The site on the BRCT domain of Pescadillo homolog poses a problem of mixed chemistry. Its helices expose aromatic and aliphatic side chains right beside amides and carboxylates, so a binder has to cover a greasy surface without stranding the polar groups around it.

Target sequence: RQNLLFSPYTFYLSRETSSRTWEFVVRAMGGKVITSLTAPTPADAPNADSITHVIIDRPITVERMREMEAGRKWVWIQPQWVADCVNKQKIISSEGYGP

Starting binder, a 124-residue nanobody: QVQLQESGGGLVQPGSSLRLSCAASGFTFSDYNMHWVRQAPGKGPEWVSSISDDGSEKNYATSVKGRFSISRDNPSKTLYLQMNSLRPEDSAVYYCARFPDGDDYDDENGLDYRGQGTQVTVSS

Backbone model:
């Protein structure tokens, strides 16, 4: 099987980023997707331990992020990072793309 | 309104070649990277190839590298995919796509980031 840009990653798409378009983009690049339709928060996902990235496009406090993670290590990141990675065809640094 | 329209698909034998075209309108074509994505029935989408806005950088999925060639003609707002040495596993609906970037995802109108697709069927 081919290794695609997002093959190692599982993305949780927050409600404001849960769209047919973003789901299509991530899946086309080999990524796994969990949407807000199946899990209202990333902490609610039955496979939350598999999440690598939480896509979010609204303010959130560090305190709230740590609460949801409950000891897990997720990358909280704006959808701009996903778009930039896809358009450059490389995994770029997540710095500057946090909520 | 962004519109993308694919053409050039068909039913061919293994080893054949096809050239797909994608006509773009409703946006400044030369400002955007463009992509080809394919989807076989009952499967998720699979990225195939991309080309930078000025055409200087091209990328391919490992499954098609060496057989497919992406190109673009910015004056005519047209994207191409030359597909050589076609195999049955290349059978799919092929879409050209403008993937969203930071400026575009603010559009609540549900911009069409891909066309309607063109069917490629490779059968023995």
């Amino acid at each position: 099987r081919q290794n695609l840009l997002f093959s190692p990653y599982t993305f949780y798409l927050s409600r404001e980023t849960s769209s047919r378009t973003w789901e299509f983009v991530v899946r086309a690049m080999g990524g796994k997707v969990i949407t807000s339709l199946t899990a209202p928060t990333p902490a609610d996902a039955p496979n939350a331990d598999s999440i690598t990235h939480v896509i979010i496009d609204r303010p959130i406090t560090v305190e709230r992020m740590r609460e949801m993670e409950a000891g897990r290590k997720w990358v909280w990141i704006q959808p701009q990072w996903v778009a930039d990675c896809v358009n450059k065809q490389k995994i770029i640094s997540s710095e500057g793309y946090g909520p | 309104q962004v519109q993308l329209q694919e053409s050039g698909g068909g039913l061919v034998q293994p080893g054949s070649s096809l050239r797909l075209s994608c006509a773009a309108s409703g946006f400044t074509f030369s400002d955007y990277n463009m992509h080809w994505v394919r989807q076989a029935p009952g499967k998720g989408p699979e990225w195939v190839s991309s080309i930078s806005d000025d055409g200087s950088e091209k990328n391919y999925a490992t499954s098609v590298k060496g057989r497919f060639s992406i190109s673009r003609d910015n004056p005519s707002k047209t994207l191409y995919l030359q597909m050589n040495s076609l195999r049955p596993e290349d059978s799919a609906v092929y879409y050209c796509a403008r993937f969203p970037d930071g400026d575009d995802y603010d559009d609540e109108n549900g911009l069409d980031y891909r066309g309607q697709g063109t069917q490629v069927t490779v059968s023995s």

All structures and changes in binding here come from computation, not measurement. Numbering runs sequentially along each chain, without an antibody scheme.

In the starting model, binder framework residues V37, P45 and R114 gather around target F24, and binder W47 makes a backbone hydrogen bond with target A28. From CDR3, F99 lies against target V25 and V86, P100 against target T21, W22 and V25, and Y105 reaches target D57. Each mutant edits the reference, the best binder so far, which is initially the starting design.

## Mutant 1

For this binder, F99->A/Y105->D is predicted to hinder binding. Alanine removes the ring that covers target V25 and V86, while aspartate puts a negative charge where tyrosine hydrogen-bonds to target D57. Lost packing and repulsion are both plausible, but the mutant has no reliable pose to check.

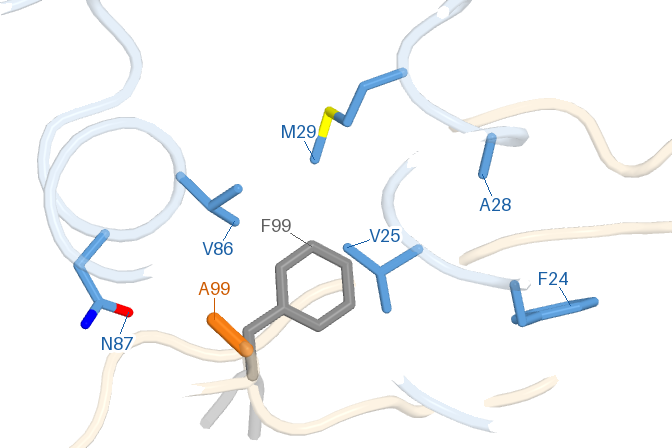
F99->A among target F24, V25, A28, M29, V86 and N87, with the old side chain gray, the new one orange and target residues blue. Each close-up shows one of several predicted models, with close polar atoms joined by dashes; the description keeps to bonds found in a majority of the models.

## Mutant 2

The F99->Y/P100->T/G102->A variant is predicted to bind the target far worse. Two hydroxyls enter a largely nonpolar contact around target V25, and a methyl is added to the glycine whose backbone bonds to target Q80. The model cannot place this mutant confidently, so the cause stays open.

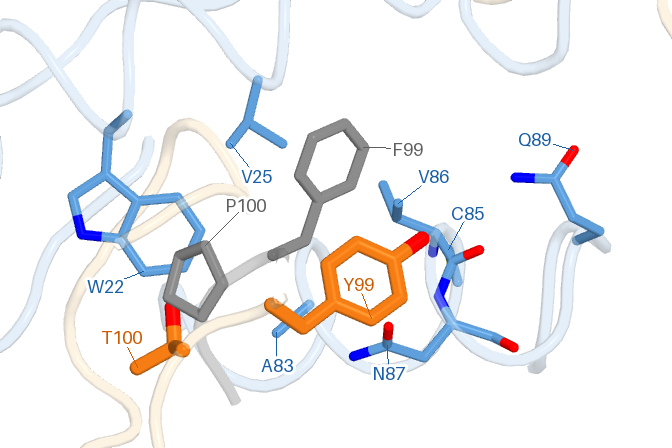
F99->Y and P100->T laid onto the reference pose, near target W22, V25, A83, V86 and N87.

## Mutant 3

With the reference as the baseline, P100->E/Y113->F lowers predicted affinity. Binder Y113 only grazes target T21, whereas P100 sits against target T21, W22 and V25. A carboxylate on that surface seems the likelier problem, though no dependable pose emerges.

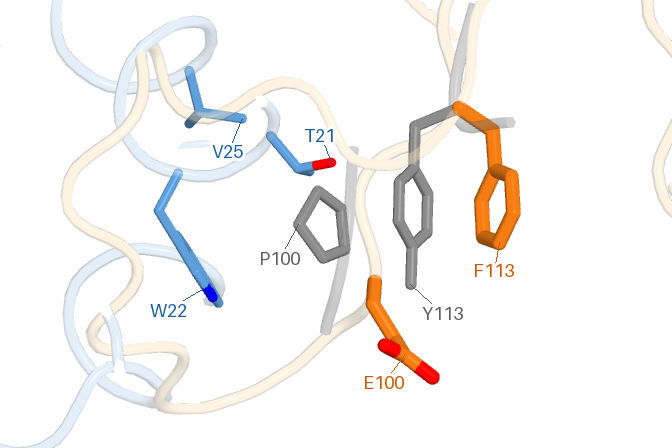
P100->E/Y113->F laid onto the reference pose, beside target T21, W22 and V25.

## Mutant 4

Model output for G102->S/D112->F: improved binding to the target. Binder S102 trades glycine's backbone bond to target Q80 for packing there and a hydrogen bond to target D84. Binder D112 has no steady partner, but F112 settles against target T21 and F24, plausibly burying more nonpolar surface.

Other contacts rearrange: binder P100 leaves target T21, and binder T62 loses its bond to target Q2. Either edit could drive the gain, and both enter the reference.

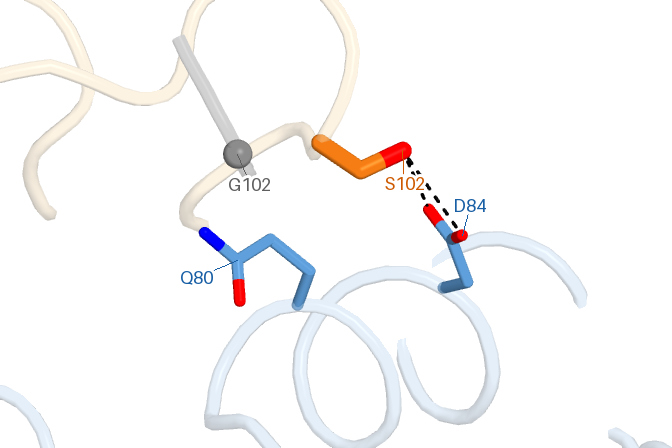
G102->S beside target Q80 and D84.

## Mutant 5

For this binder, N33->V/F99->L helps binding in the model. In CDR1, V33 still rests on target N87, although it gives up asparagine's hydrogen bond to that backbone. Binder L99 keeps target V86 and exchanges V25 for A83, and neighboring P100 makes the same exchange. The smaller, branched leucine may let the loop seat differently. Both edits carry forward.

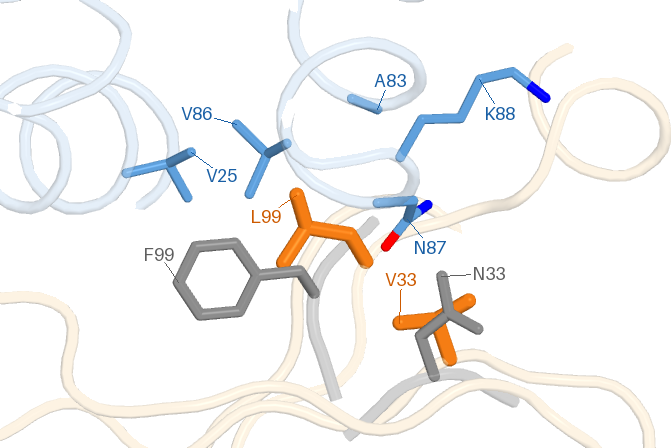
N33->V/F99->L with target V25, A83, V86, N87 and K88.

## Mutant 6

The S50->A/N59->T/L99->F variant is computed to bind much worse. Both CDR2 positions keep their previous contact with target Q89. The restored F99 touches target V25, V86 and N87, but neither it nor binder P100 holds target A83. This suggests that leucine suits the present loop better, although the CDR2 edits may share the blame.

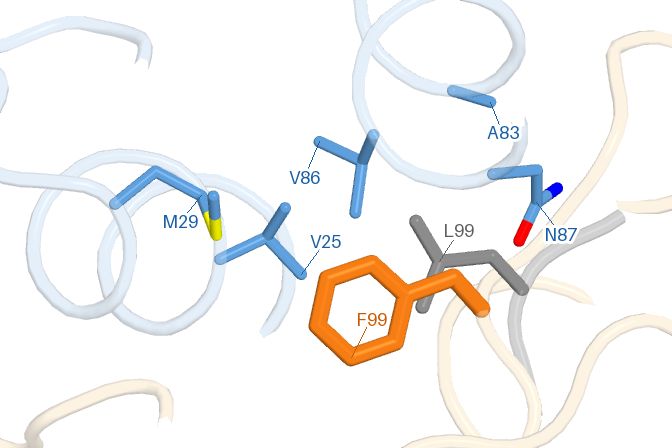
L99->F among target V25, M29, A83, V86 and N87.

## Mutant 7

Against the reference, P100->A/Y105->E sharply lowers expected affinity. Binder P100 now rests on target A83 and makes a backbone hydrogen bond to target N87, and alanine may loosen that stretch of loop. Glutamate replaces a hydrogen-bond donor to target D57 with a like charge. Both explanations are inferences, since the mutant's placement is uncertain.

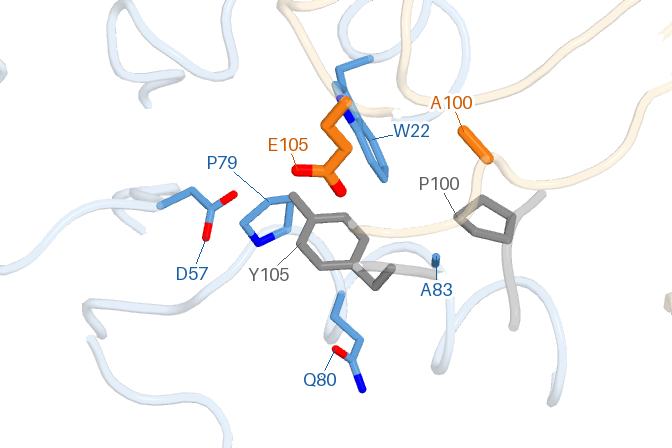
P100->A/Y105->E laid onto the reference pose, with target W22, D57, P79, Q80 and A83.

## Mutant 8

Model output for L111->Y/F112->I: essentially unaltered binding. Binder I112 covers the same target residues as phenylalanine, T21, F24 and V25, so a bulky aliphatic group seems able to stand in for the ring. Binder position 111 merely goes from brushing target W22 to brushing T21. The reference stays.

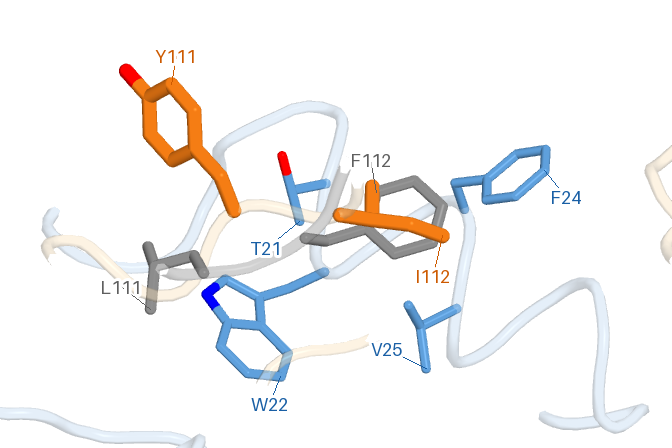
L111->Y/F112->I beside target T21, W22, F24 and V25.

## Mutant 9

For this binder, Y105->Q/L111->V is predicted to be about binding-neutral. Glutamine loses tyrosine's contacts with target D57, P79 and Q80, and V111 finds no steady partner. Binder P100 and S102 meanwhile gain contacts with target Q80, which may compensate. The tyrosine appears dispensable here, but neither edit is kept.

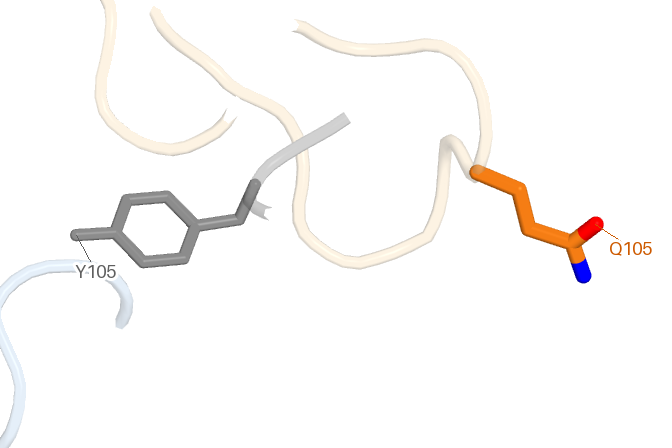
Y105->Q, with the old binder laid onto the new pose.

## Mutant 10

The V33->T/P100->V variant binds far worse in the model. Binder T33 still lies against target N87, but V100 loses both the packing on target A83 and the backbone bond to N87. Valine is nonpolar too, so proline's constrained backbone may be what matters. A cost from threonine cannot be excluded.

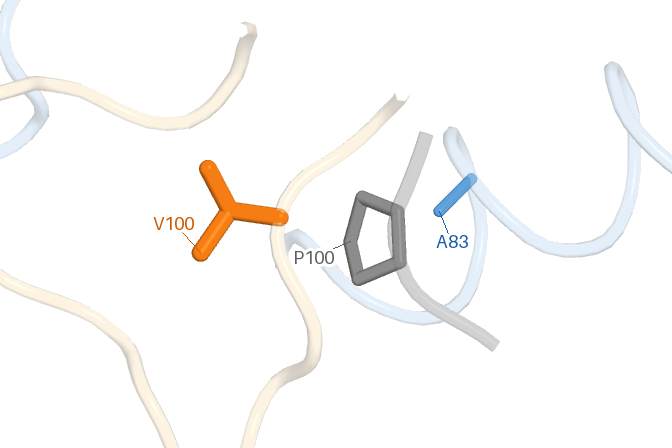
P100->V near target A83.

## Mutant 11

Relative to the reference, V33->L/S102->E greatly lowers computed affinity. Binder S102 by now only skims target Q80 and D84, yet a glutamate there could repel D84. The larger L33 could also crowd target N87. There is no trustworthy pose to distinguish these possibilities.

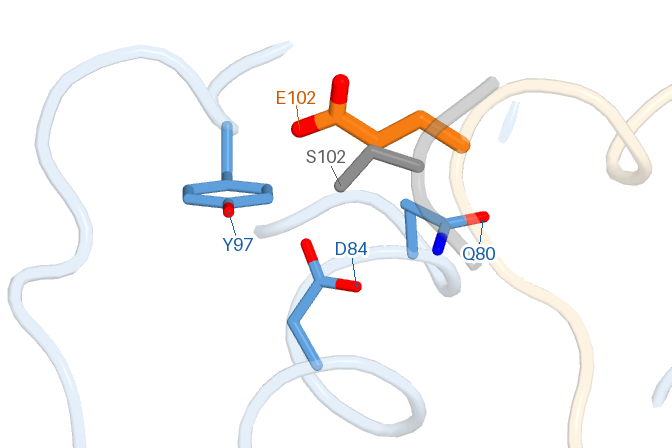
S102->E near target Q80, D84 and Y97.

## Mutant 12

Model output for H35->W/S102->Y: severely impaired binding. Binder H35 contacts target V86 and hydrogen-bonds to target N87, an arrangement that the larger indole may not reproduce. Tyrosine may likewise be too big for the space beside target Q80. Crowding remains a guess, because no convincing complex forms.

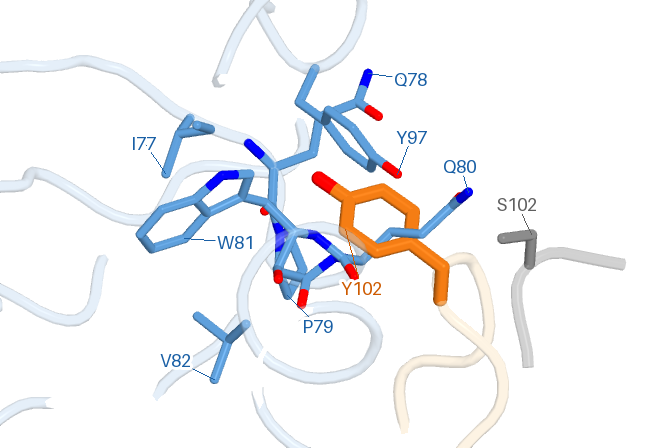
S102->Y laid onto the reference pose, with target I77 through V82 and Y97.

## Mutant 13

For this binder, V33->S/F112->H is expected to hinder binding. Binder S33 keeps touching target N87, but H112 lets go of target T21, F24 and V25, probably because the polar imidazole suits that patch poorly. The pose shifts, and binder P100 leaves target A83. New contacts, including binder L111 with target R20 and binder Y113 with target T21, apparently do not make up the loss.

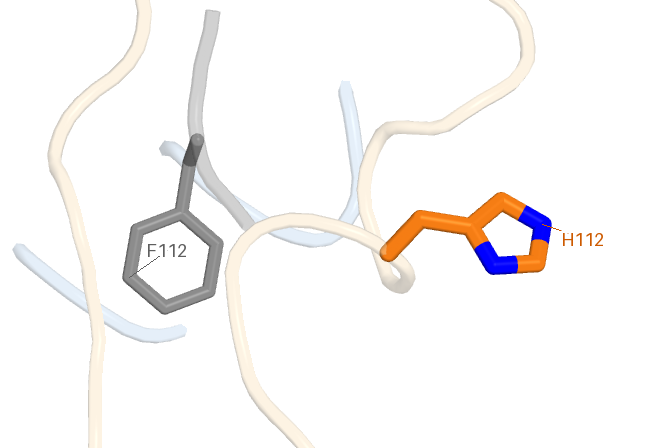
F112->H, with the old binder laid onto the new pose.

## Mutant 14

The Y105->H/G110->D variant is predicted to bind the target better. Histidine drops tyrosine's contacts with target D57, P79 and Q80, and binder position 110 has no steady partner before or after. The only addition is a backbone hydrogen bond from binder P100 to target Q80, so the contacts do not readily explain the result. Both edits join the reference.

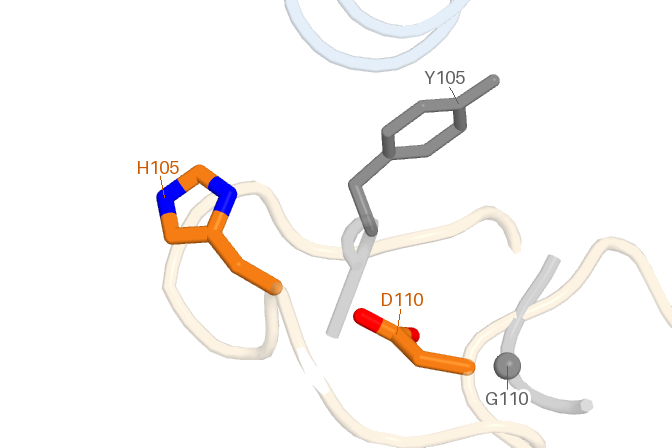
Y105->H/G110->D, with the old binder laid onto the new pose.

## Mutant 15

With the reference as the baseline, H35->L/F112->V lowers modelled affinity by a wide margin. Leucine cannot make histidine's hydrogen bond to target N87, and valine may be too short to span target T21, F24 and V25 as phenylalanine and isoleucine do. The pose is unresolved, and either edit could be responsible.

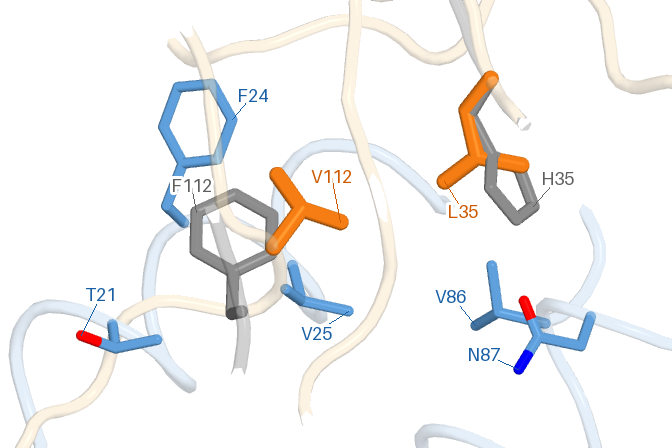
H35->L/F112->V laid onto the reference pose, with target T21, F24, V25, V86 and N87.

## Mutant 16

Model output for H105->Y/E108->D/L111->G: improved binding to the target. Where histidine has no lasting contact, tyrosine recovers the hydrogen bond to target D57 and the packing on D57, P79 and Q80. Binder positions 108 and 111 make no steady contact in either form, though they may affect loop shape. Tyrosine is the visible explanation but is not tested alone. All three edits are kept.

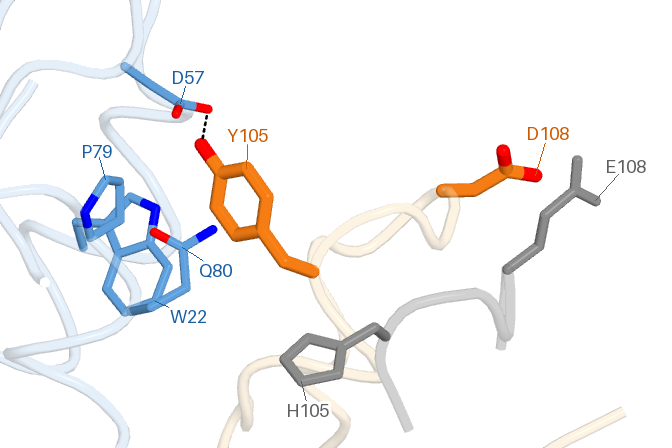
H105->Y and E108->D, with the old binder laid onto the new pose near target W22, D57, P79 and Q80.

## The final design

Mutant 16 is the best design overall: QVQLQESGGGLVQPGSSLRLSCAASGFTFSDYVMHWVRQAPGKGPEWVSSISDDGSEKNYATSVKGRFSISRDNPSKTLYLQMNSLRPEDSAVYYCARLPDSDDYDDDNDGFYRGQGTQVTVSS

It differs from the start by N33->V/F99->L/G102->S/E108->D/G110->D/L111->G/D112->F and is predicted to bind far better, with a confidently modelled interface. In this complex, binder D110 hydrogen-bonds to target S18 and leans on target W22.

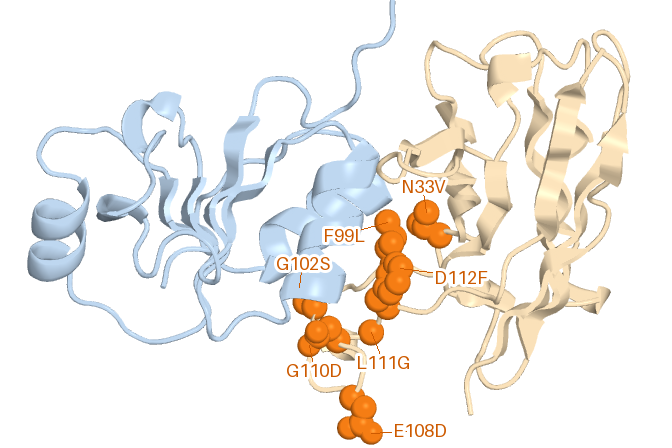
The final complex, with the target pale blue, the binder pale orange and side chains that differ from the start as orange spheres.

## What the target wants

The predictions favor nonpolar cover for the target's helices, edged with hydrogen bonds. Binder V37, P45, W47 and R114 hold the region around target F24 and A28 in both the starting and final models, though no edit tests them. Because every mutant combines edits, preferences at single positions are inferred.

Binder position 112 favors a large hydrophobe, phenylalanine or isoleucine, over target T21, F24 and V25. Along target A83, V86 and N87, the favored binder set is a compact V33, a hydrogen-bonding H35, a branched L99 and a rigid P100. At the rim, the models favor a small serine at binder position 102, and the best design pairs binder Y105 with target D57 and binder D110 with target S18. Neutral polar replacements for that tyrosine are tolerated.

The predictions argue against replacing binder P100 or H35, putting histidine or a short valine at 112, or adding bulk at 102. They also disfavor acidic side chains at binder positions 102 and 105, which face the target's own carboxylates, D84 and D57.